The target was the ribonuclease VapC from an uncultured Sulfurovum species.

Target sequence: MIYLDTNVLIYATLSSVDTASQQEKAIEILKELIDNDELLLSNLNLLEYTFVMNKAQEDSNKIENALELFQTFVQDETKGFNLDLMKMLNNDYAYKNSFDLYHVAFAKHNQCQKIFTFDKGFKKFIDICEIEIDIL

Starting nanobody, numbered sequentially along the chain: QVQLVESGGGLVQAGGSLRLSCVVSGSTSAVIRMGWYRQAPGKQRELVAAIFFPGNVEYVDSVKGRFTISKDNAKKTVYLQMNSLKPEDTADYFCNLEYASSGRENVWGQGTQVTVSS

Here is the predicted structure of the unmutated complex.
Amino acid sequence: MIYLDTNVLIYATLSSVDTASQQEKAIEILKELIDNDELLLSNLNLLEYTFVMNKAQEDSNKIENALELFQTFVQDETKGFNLDLMKMLNNDYAYKNSFDLYHVAFAKHNQCQKIFTFDKGFKKFIDICEIEIDIL
Amino acid sequence: QVQLVESGGGLVQAGGSLRLSCVVSGSTSAVIRMGWYRQAPGKQRELVAAIFFPGNVEYVDSVKGRFTISKDNAKKTVYLQMNSLKPEDTADYFCNLEYASSGRENVWGQGTQVTVSS
Repeated sequence: MIYLDTNVLIYATLSSVDTASQQEKAIEILKELIDNDELLLSNLNLLEYTFVMNKAQEDSNKIENALELFQTFVQDETKGFNLDLMKMLNNDYAYKNSFDLYHVAFAKHNQCQKIFTFDKGFKKFIDICEIEIDIL
Repeated sequence: QVQLVESGGGLVQAGGSLRLSCVVSGSTSAVIRMGWYRQAPGKQRELVAAIFFPGNVEYVDSVKGRFTISKDNAKKTVYLQMNSLKPEDTADYFCNLEYASSGRENVWGQGTQVTVSS
């Protein structure tokens, strides 16, 4: 399974983007992962997507249709997930951005092979997790 | 229940044009793709054109530049504009919706025949 940071979902679905090549890349990744049954998402992806797309004033029907699709790829948190998240928060690489750490912990707990993100800030996790982090 | 009804097929001479329509009745929640497939006698069903969520279009190489897929969300209709038709485009054309729901389900229309004479 391959996990997506929420910004990949946002870039794939924004009505207007400054960089068309980034949107094309996000759509290509999303299509490939769906077609290969490799896509994993979290409940945090849905929450962040909803917040950002509403703040961007995207059409509410468009947001709802996207969430109806994305939620089909969501895996719920397990009993052991909170423990894995707490272990990561208690390390020197635990920074004040707890949402990024949630994404990494969730992907690790679900044994994901890779994370895709546009956020260069994820570089700080490359040396402290077993998951390949592919910064787009 | 989701139902798909195709229309616009028929007999046309080579070089001509047709516009296929597919009207969707029912829910379009969690649709990955909306598209057109075709099946010629003795051949397997093949993709012709599809609209991937969130709007990216795909075409089989043999129809690129001749066929255009589009949709009208208000009418729940998917169109296939077919220009510069060739005898090898002769087939039954089927509308398809692919859902992300459990089991990766596909809904098919009944088909509309396109016959291209030389």

Every structure described here, and every gain, loss or tie in binding, was computed rather than measured.

Under the nanobody mutation p.Phe52Val, predicted binding was severely impaired. Phe52, in CDR2, had rested against the target's Ile27, Leu30, Lys31 and Ile34, whereas the valine design could not be placed reliably. Valine was probably too small to cover this largely hydrophobic helical surface.

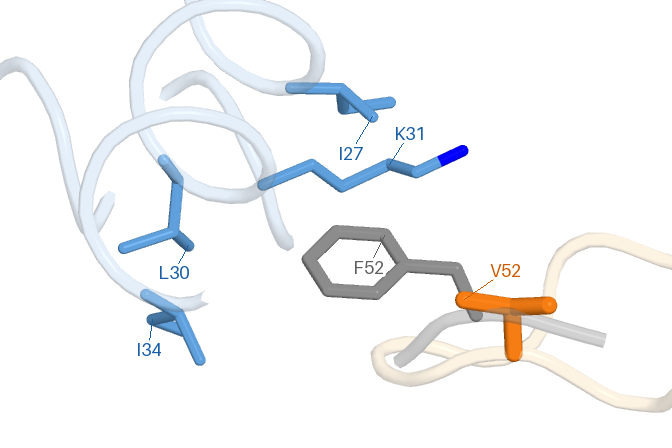
Position 52 under p.Phe52Val, with the old side chain in gray, the new one in orange, and target Ile27, Leu30, Lys31 and Ile34 in blue. Throughout, dashed lines are the polar contacts of just the one model drawn; the text follows the consensus of the predictions, so the two can differ.

The p.Pro54Met design had lower predicted affinity than the starting nanobody. Pro54, also in CDR2, had touched target Thr13. Methionine reached instead to target Ile27, Leu30 and Lys31, while the binder's Phe52 lost the first two and its Phe53 traded target Thr13 for Asn65. The long side chain seemed to compete for surface already covered.

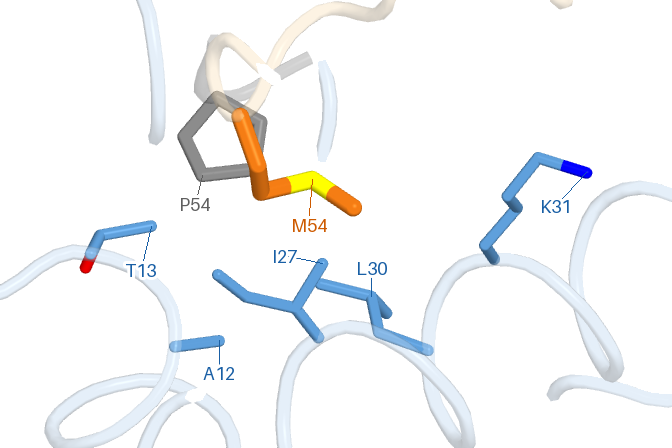
The p.Pro54Met site with target Thr13, Ile27, Leu30 and Lys31.

Once p.Ala30Ser + p.Phe52Tyr + p.Arg104Glu was introduced, the modelled interaction weakened sharply, and no dependable complex emerged. In CDR1, Ala30 had touched target Leu69. In CDR3, Arg104 had lain against target Ile34, hydrogen-bonded to its backbone and formed a salt bridge with Asp37. Glutamate could repel that aspartate, and the two new hydroxyls may have suited their hydrophobic surroundings poorly, but these effects could not be separated.

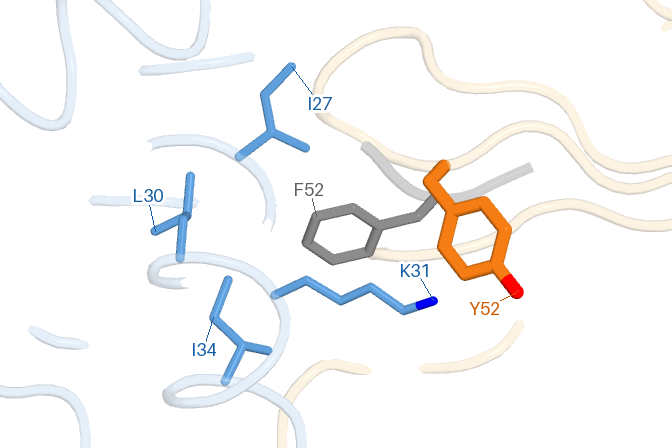
The p.Phe52Tyr site with target Ile27, Leu30, Lys31 and Ile34.

Swapping in p.Thr28Val gave a stronger predicted binder, which became the best design so far. Neither side chain at this CDR1 position made a lasting contact with the target, so the contacts did not explain the gain.

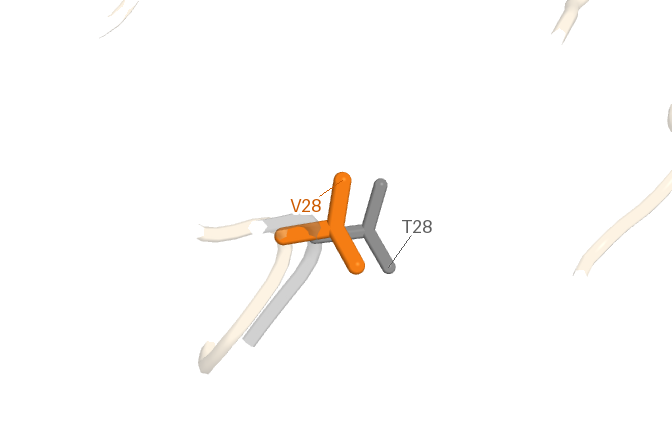
The p.Thr28Val site, with no target residue near enough to draw.

Predicted binding after p.Ala30Ser was greatly reduced. Alanine's methyl group had sat against target Leu69; serine gave up that contact and hydrogen-bonded to the backbone of target Glu68. A hydroxyl must shed water to make such a bond, which may be why it was a poor exchange for nonpolar packing.

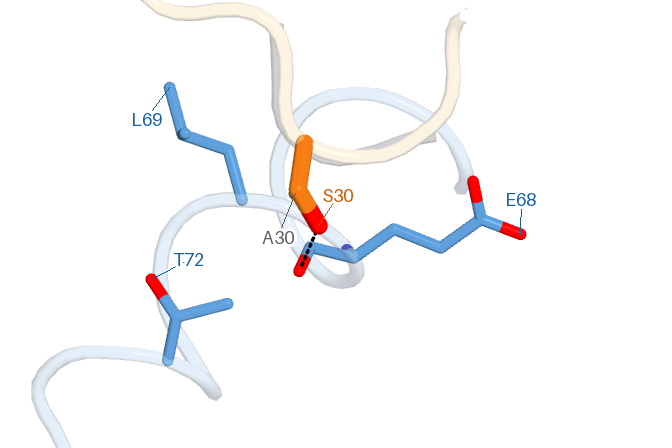
The p.Ala30Ser site with target Glu68, Leu69 and Thr72.

Under p.Tyr99Arg, computed binding improved, and the mutation joined Val28 in the best design so far. Neither residue at this CDR3 position engaged the target steadily, and the binder's Phe53 even lost its contact with target Ala66, leaving the improvement unexplained.

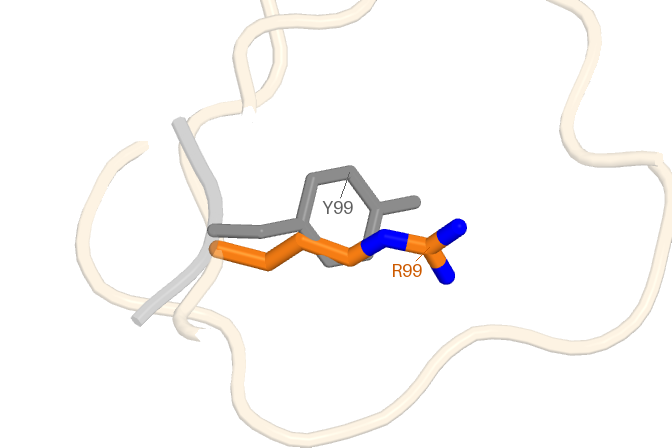
The p.Tyr99Arg site, with no target residue near enough to draw.

The p.Ile32Pro design had far lower predicted affinity than the best design so far. Ile32, in CDR1, had spanned target Ile34 and Leu69, but the proline design found no convincing placement. Proline has less reach and restricts the backbone, and either could have disturbed the fit.

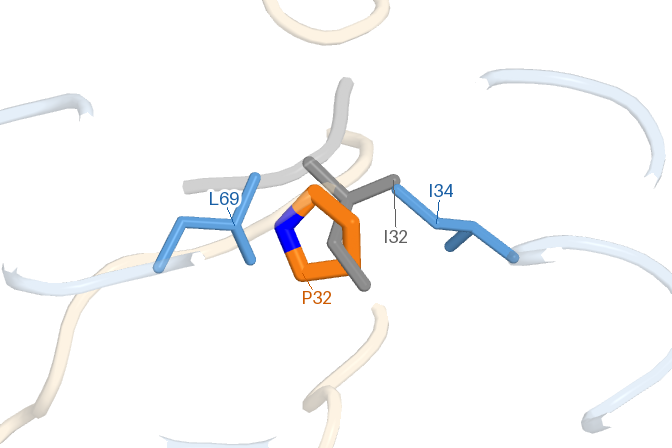
The p.Ile32Pro site with target Ile34 and Leu69.

With p.Ala30Gly + p.Arg33Pro + p.Ala100Phe introduced, the predicted interaction weakened greatly, and the binder's position became uncertain. Glycine removed the methyl that had met target Leu69, proline removed a CDR1 salt bridge to target Asp35, and phenylalanine added bulk where CDR3 had touched target Thr72. Any of these could have contributed.

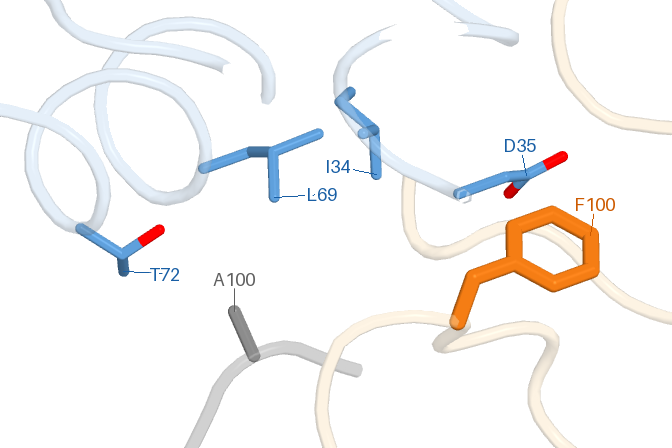
The p.Ala100Phe site, laid onto the earlier design's pose, with target Ile34, Asp35, Leu69 and Thr72.

Swapping in p.Ile32Val left a weaker predicted binder. Valine, one carbon smaller, kept target Ile34 but missed Leu69, although the binder's Phe53 regained target Ala66. Hydrophobicity alone was apparently insufficient without isoleucine's reach.

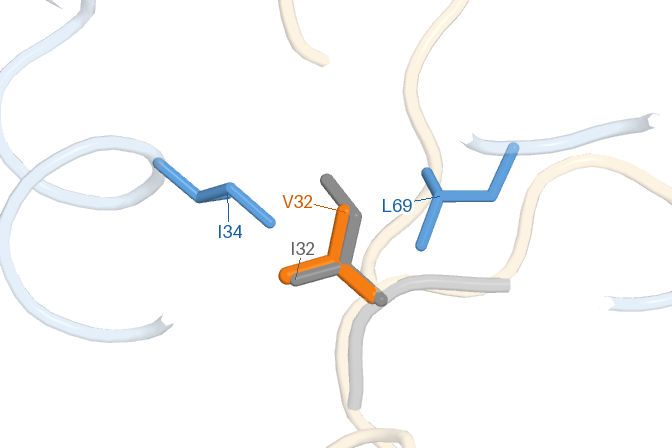
The p.Ile32Val site with target Ile34 and Leu69.

Computed binding after p.Val28His was essentially unchanged, and valine was kept. Histidine likewise made no persistent target contact, consistent with a position outside the interface.

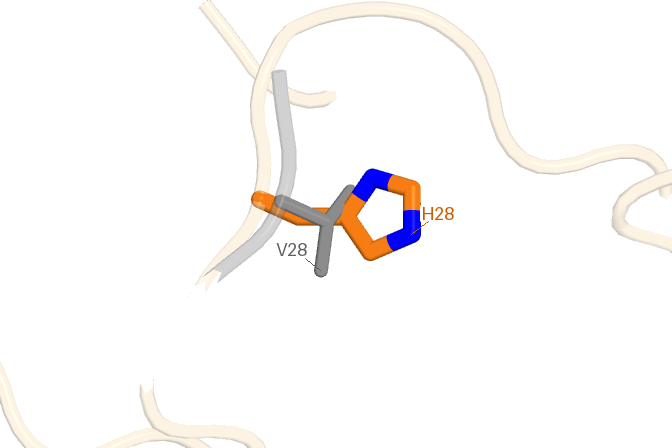
The p.Val28His site, with no target residue near enough to draw.

Under p.Ser29Gly + p.Phe53Leu + p.Pro54Ala, predicted binding was impaired. Glycine, like serine, only grazed target Glu68. Phe53 had covered target Thr13, Leu30, Leu69 and Phe70, whereas leucine kept just Thr13 and Leu69. Ala54 left target Thr13 and brushed Lys62. Elsewhere, the binder's Ala30 gained target Glu68, and its Arg104 shifted its packing from target Ile34 to Asp35. Thinner CDR2 packing was a plausible cause, though no mutation was isolated.

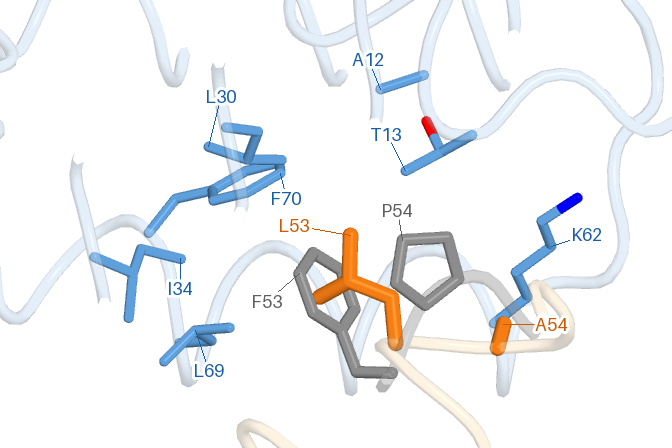
The p.Phe53Leu + p.Pro54Ala sites with target Thr13, Leu30, Lys62, Leu69 and Phe70.

The p.Ile32Tyr design showed lower predicted affinity than the best design so far. Tyrosine kept target Ile34 and hydrogen-bonded to Asp35 and the Lys31 backbone, but lost Leu69. The binder also lost Arg33's salt bridge and Phe52's contacts with target Ile27 and Leu30. The larger ring's new bonds seemed to come at its neighbors' expense.

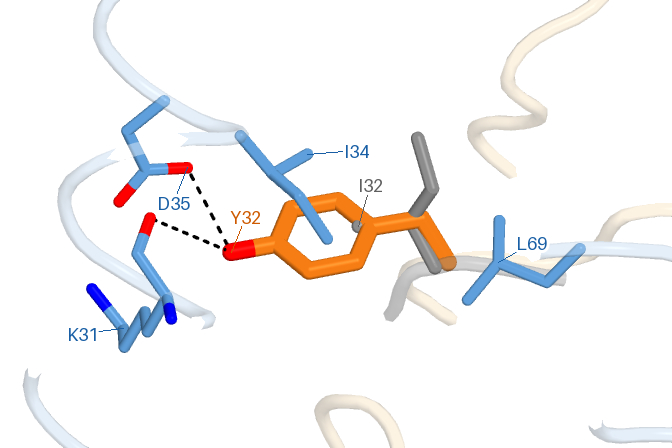
The p.Ile32Tyr site with target Lys31, Ile34, Asp35 and Leu69.

Once p.Ala30Pro + p.Asn56Thr + p.Glu98Leu was introduced, the modelled interaction weakened markedly. Pro30 kept target Leu69 and added Glu68, Thr56 in CDR2 touched target Ile27 as asparagine had, and Leu98 in CDR3 removed a negative charge near target Asp35. These changes looked harmless locally, but the binder's Ile32, Phe52 and Arg104 lost packing against target Leu69, Ile27 and Ile34, respectively. The loops may have shifted, with no single mutation clearly responsible.

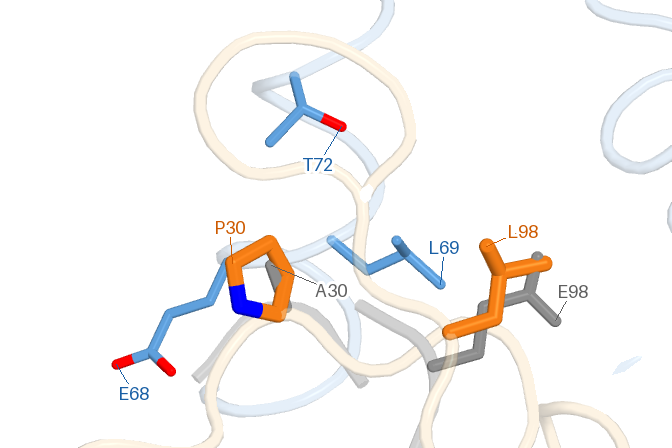
The p.Ala30Pro + p.Glu98Leu sites with target Glu68, Leu69 and Thr72.

Swapping in p.Asn56Ser gave a design predicted to bind much like the best design so far, and it was not kept. Serine preserved the contact with target Ile27. The binder's Ile32 lost target Leu69 while its Phe53 and Pro54 gained target Ala66 and Ile27, so the small changes may have balanced out.

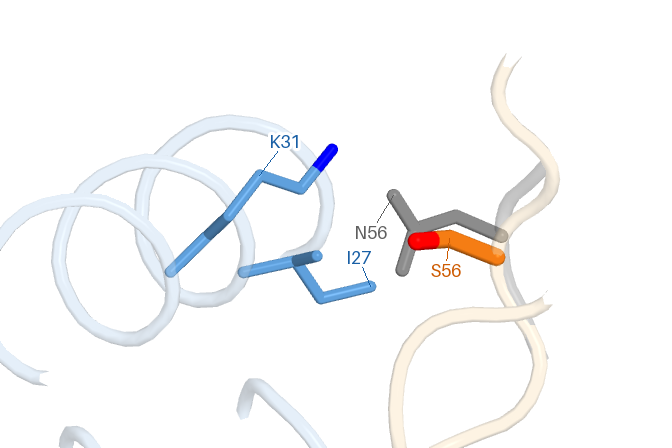
The p.Asn56Ser site with target Ile27 and Lys31.

Predicted binding after p.Phe52Ser was drastically reduced. Serine kept only target Lys31, giving up Ile27, Leu30 and Ile34, and the binder's Ile32 lost target Leu69. Together with the valine result, this suggested that position 52 needed a large nonpolar surface.

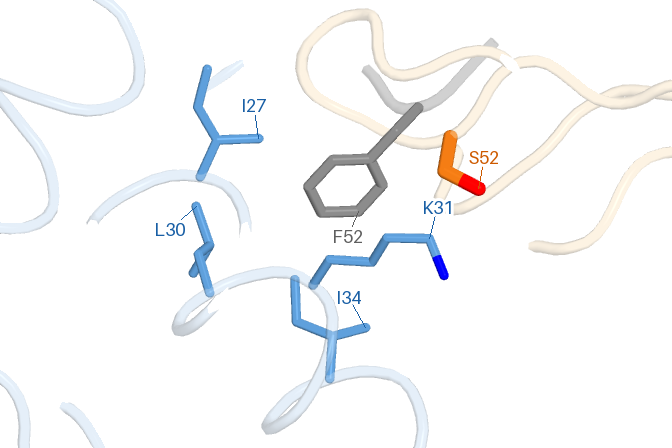
The p.Phe52Ser site with target Ile27, Leu30, Lys31 and Ile34.

Under p.Asn56Ser + p.Glu58Asp + p.Ala100Asn, predicted binding improved, and all three were carried into the best design so far. Ser56 only skimmed target Ile27 and Lys31, and Asp58 preserved glutamate's CDR2 salt bridge to Lys31. Where Ala100 had simply touched target Thr72, asparagine hydrogen-bonded to it and packed against both Thr72 and Phe73. Since p.Asn56Ser alone had been neutral, the added CDR3 contacts were an attractive explanation, but the shorter acid or the combination could also have mattered.

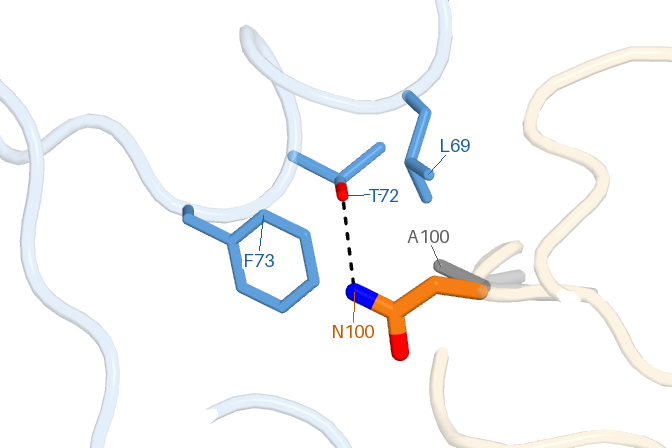
The p.Ala100Asn site with target Leu69, Thr72 and Phe73.

The p.Phe53Tyr design had lower predicted affinity than the best design so far. Tyrosine retained target Thr13, Ala66, Leu69 and Phe70 but lost Leu30, while the binder's Ile32 and Phe52 lost target Leu69 and Ile27. The hydroxyl gained no hydrogen bond to the target and may have nudged the ring out of its hydrophobic seat.

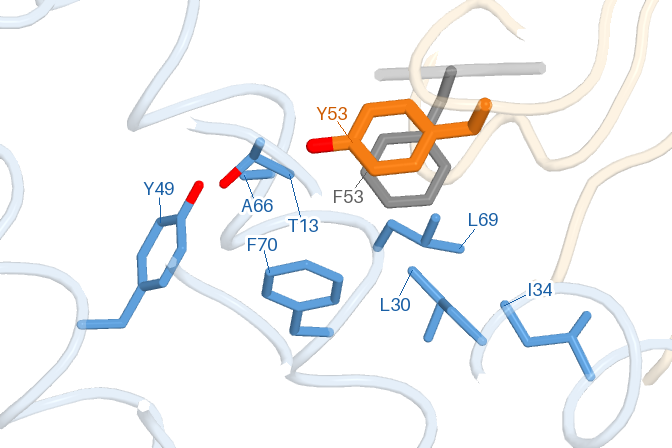
The p.Phe53Tyr site with target Thr13, Leu30, Ala66, Leu69 and Phe70.

The best design overall carried p.Thr28Val + p.Asn56Ser + p.Glu58Asp + p.Tyr99Arg + p.Ala100Asn. Its interface was modelled with confidence, and it was predicted to bind far better than the starting nanobody.

Final sequence: QVQLVESGGGLVQAGGSLRLSCVVSGSVSAVIRMGWYRQAPGKQRELVAAIFFPGSVDYVDSVKGRFTISKDNAKKTVYLQMNSLKPEDTADYFCNLERNSSGRENVWGQGTQVTVSS

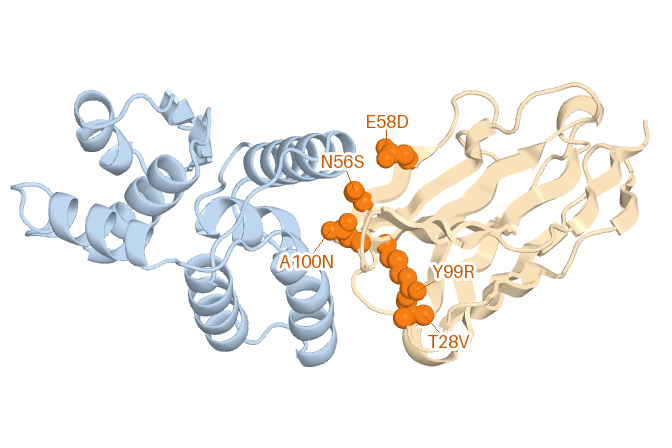
The final complex, with the target in pale blue, the binder in pale orange and the mutated side chains as orange spheres.

Against this target, the predictions favored a closely fitted hydrophobic center. The binder's Phe52 covered target Ile27, Leu30, Lys31 and Ile34, and its Phe53 covered Thr13, Leu30, Ala66, Leu69 and Phe70. Binder Ile32 spanned target Ile34 and Leu69, while the compact Ala30 and Pro54 met target Leu69 and Thr13.

Around that center, the favored designs kept complementary charges: binder Arg33 with target Asp35, binder Arg104 with target Asp37, and an acid at binder position 58 with target Lys31, although none was tested alone. The best also offered the small polar Asn100 to target Thr72 and Phe73. Valine or histidine at binder position 28 and arginine at 99 were favored without steady target contacts.

The predictions argued against shrinking binder residues 32 or 52, adding a hydroxyl at 30 or 53, putting proline at 32, or adding bulk at 32 or 54. New contacts tended to help little when they displaced the packing already there.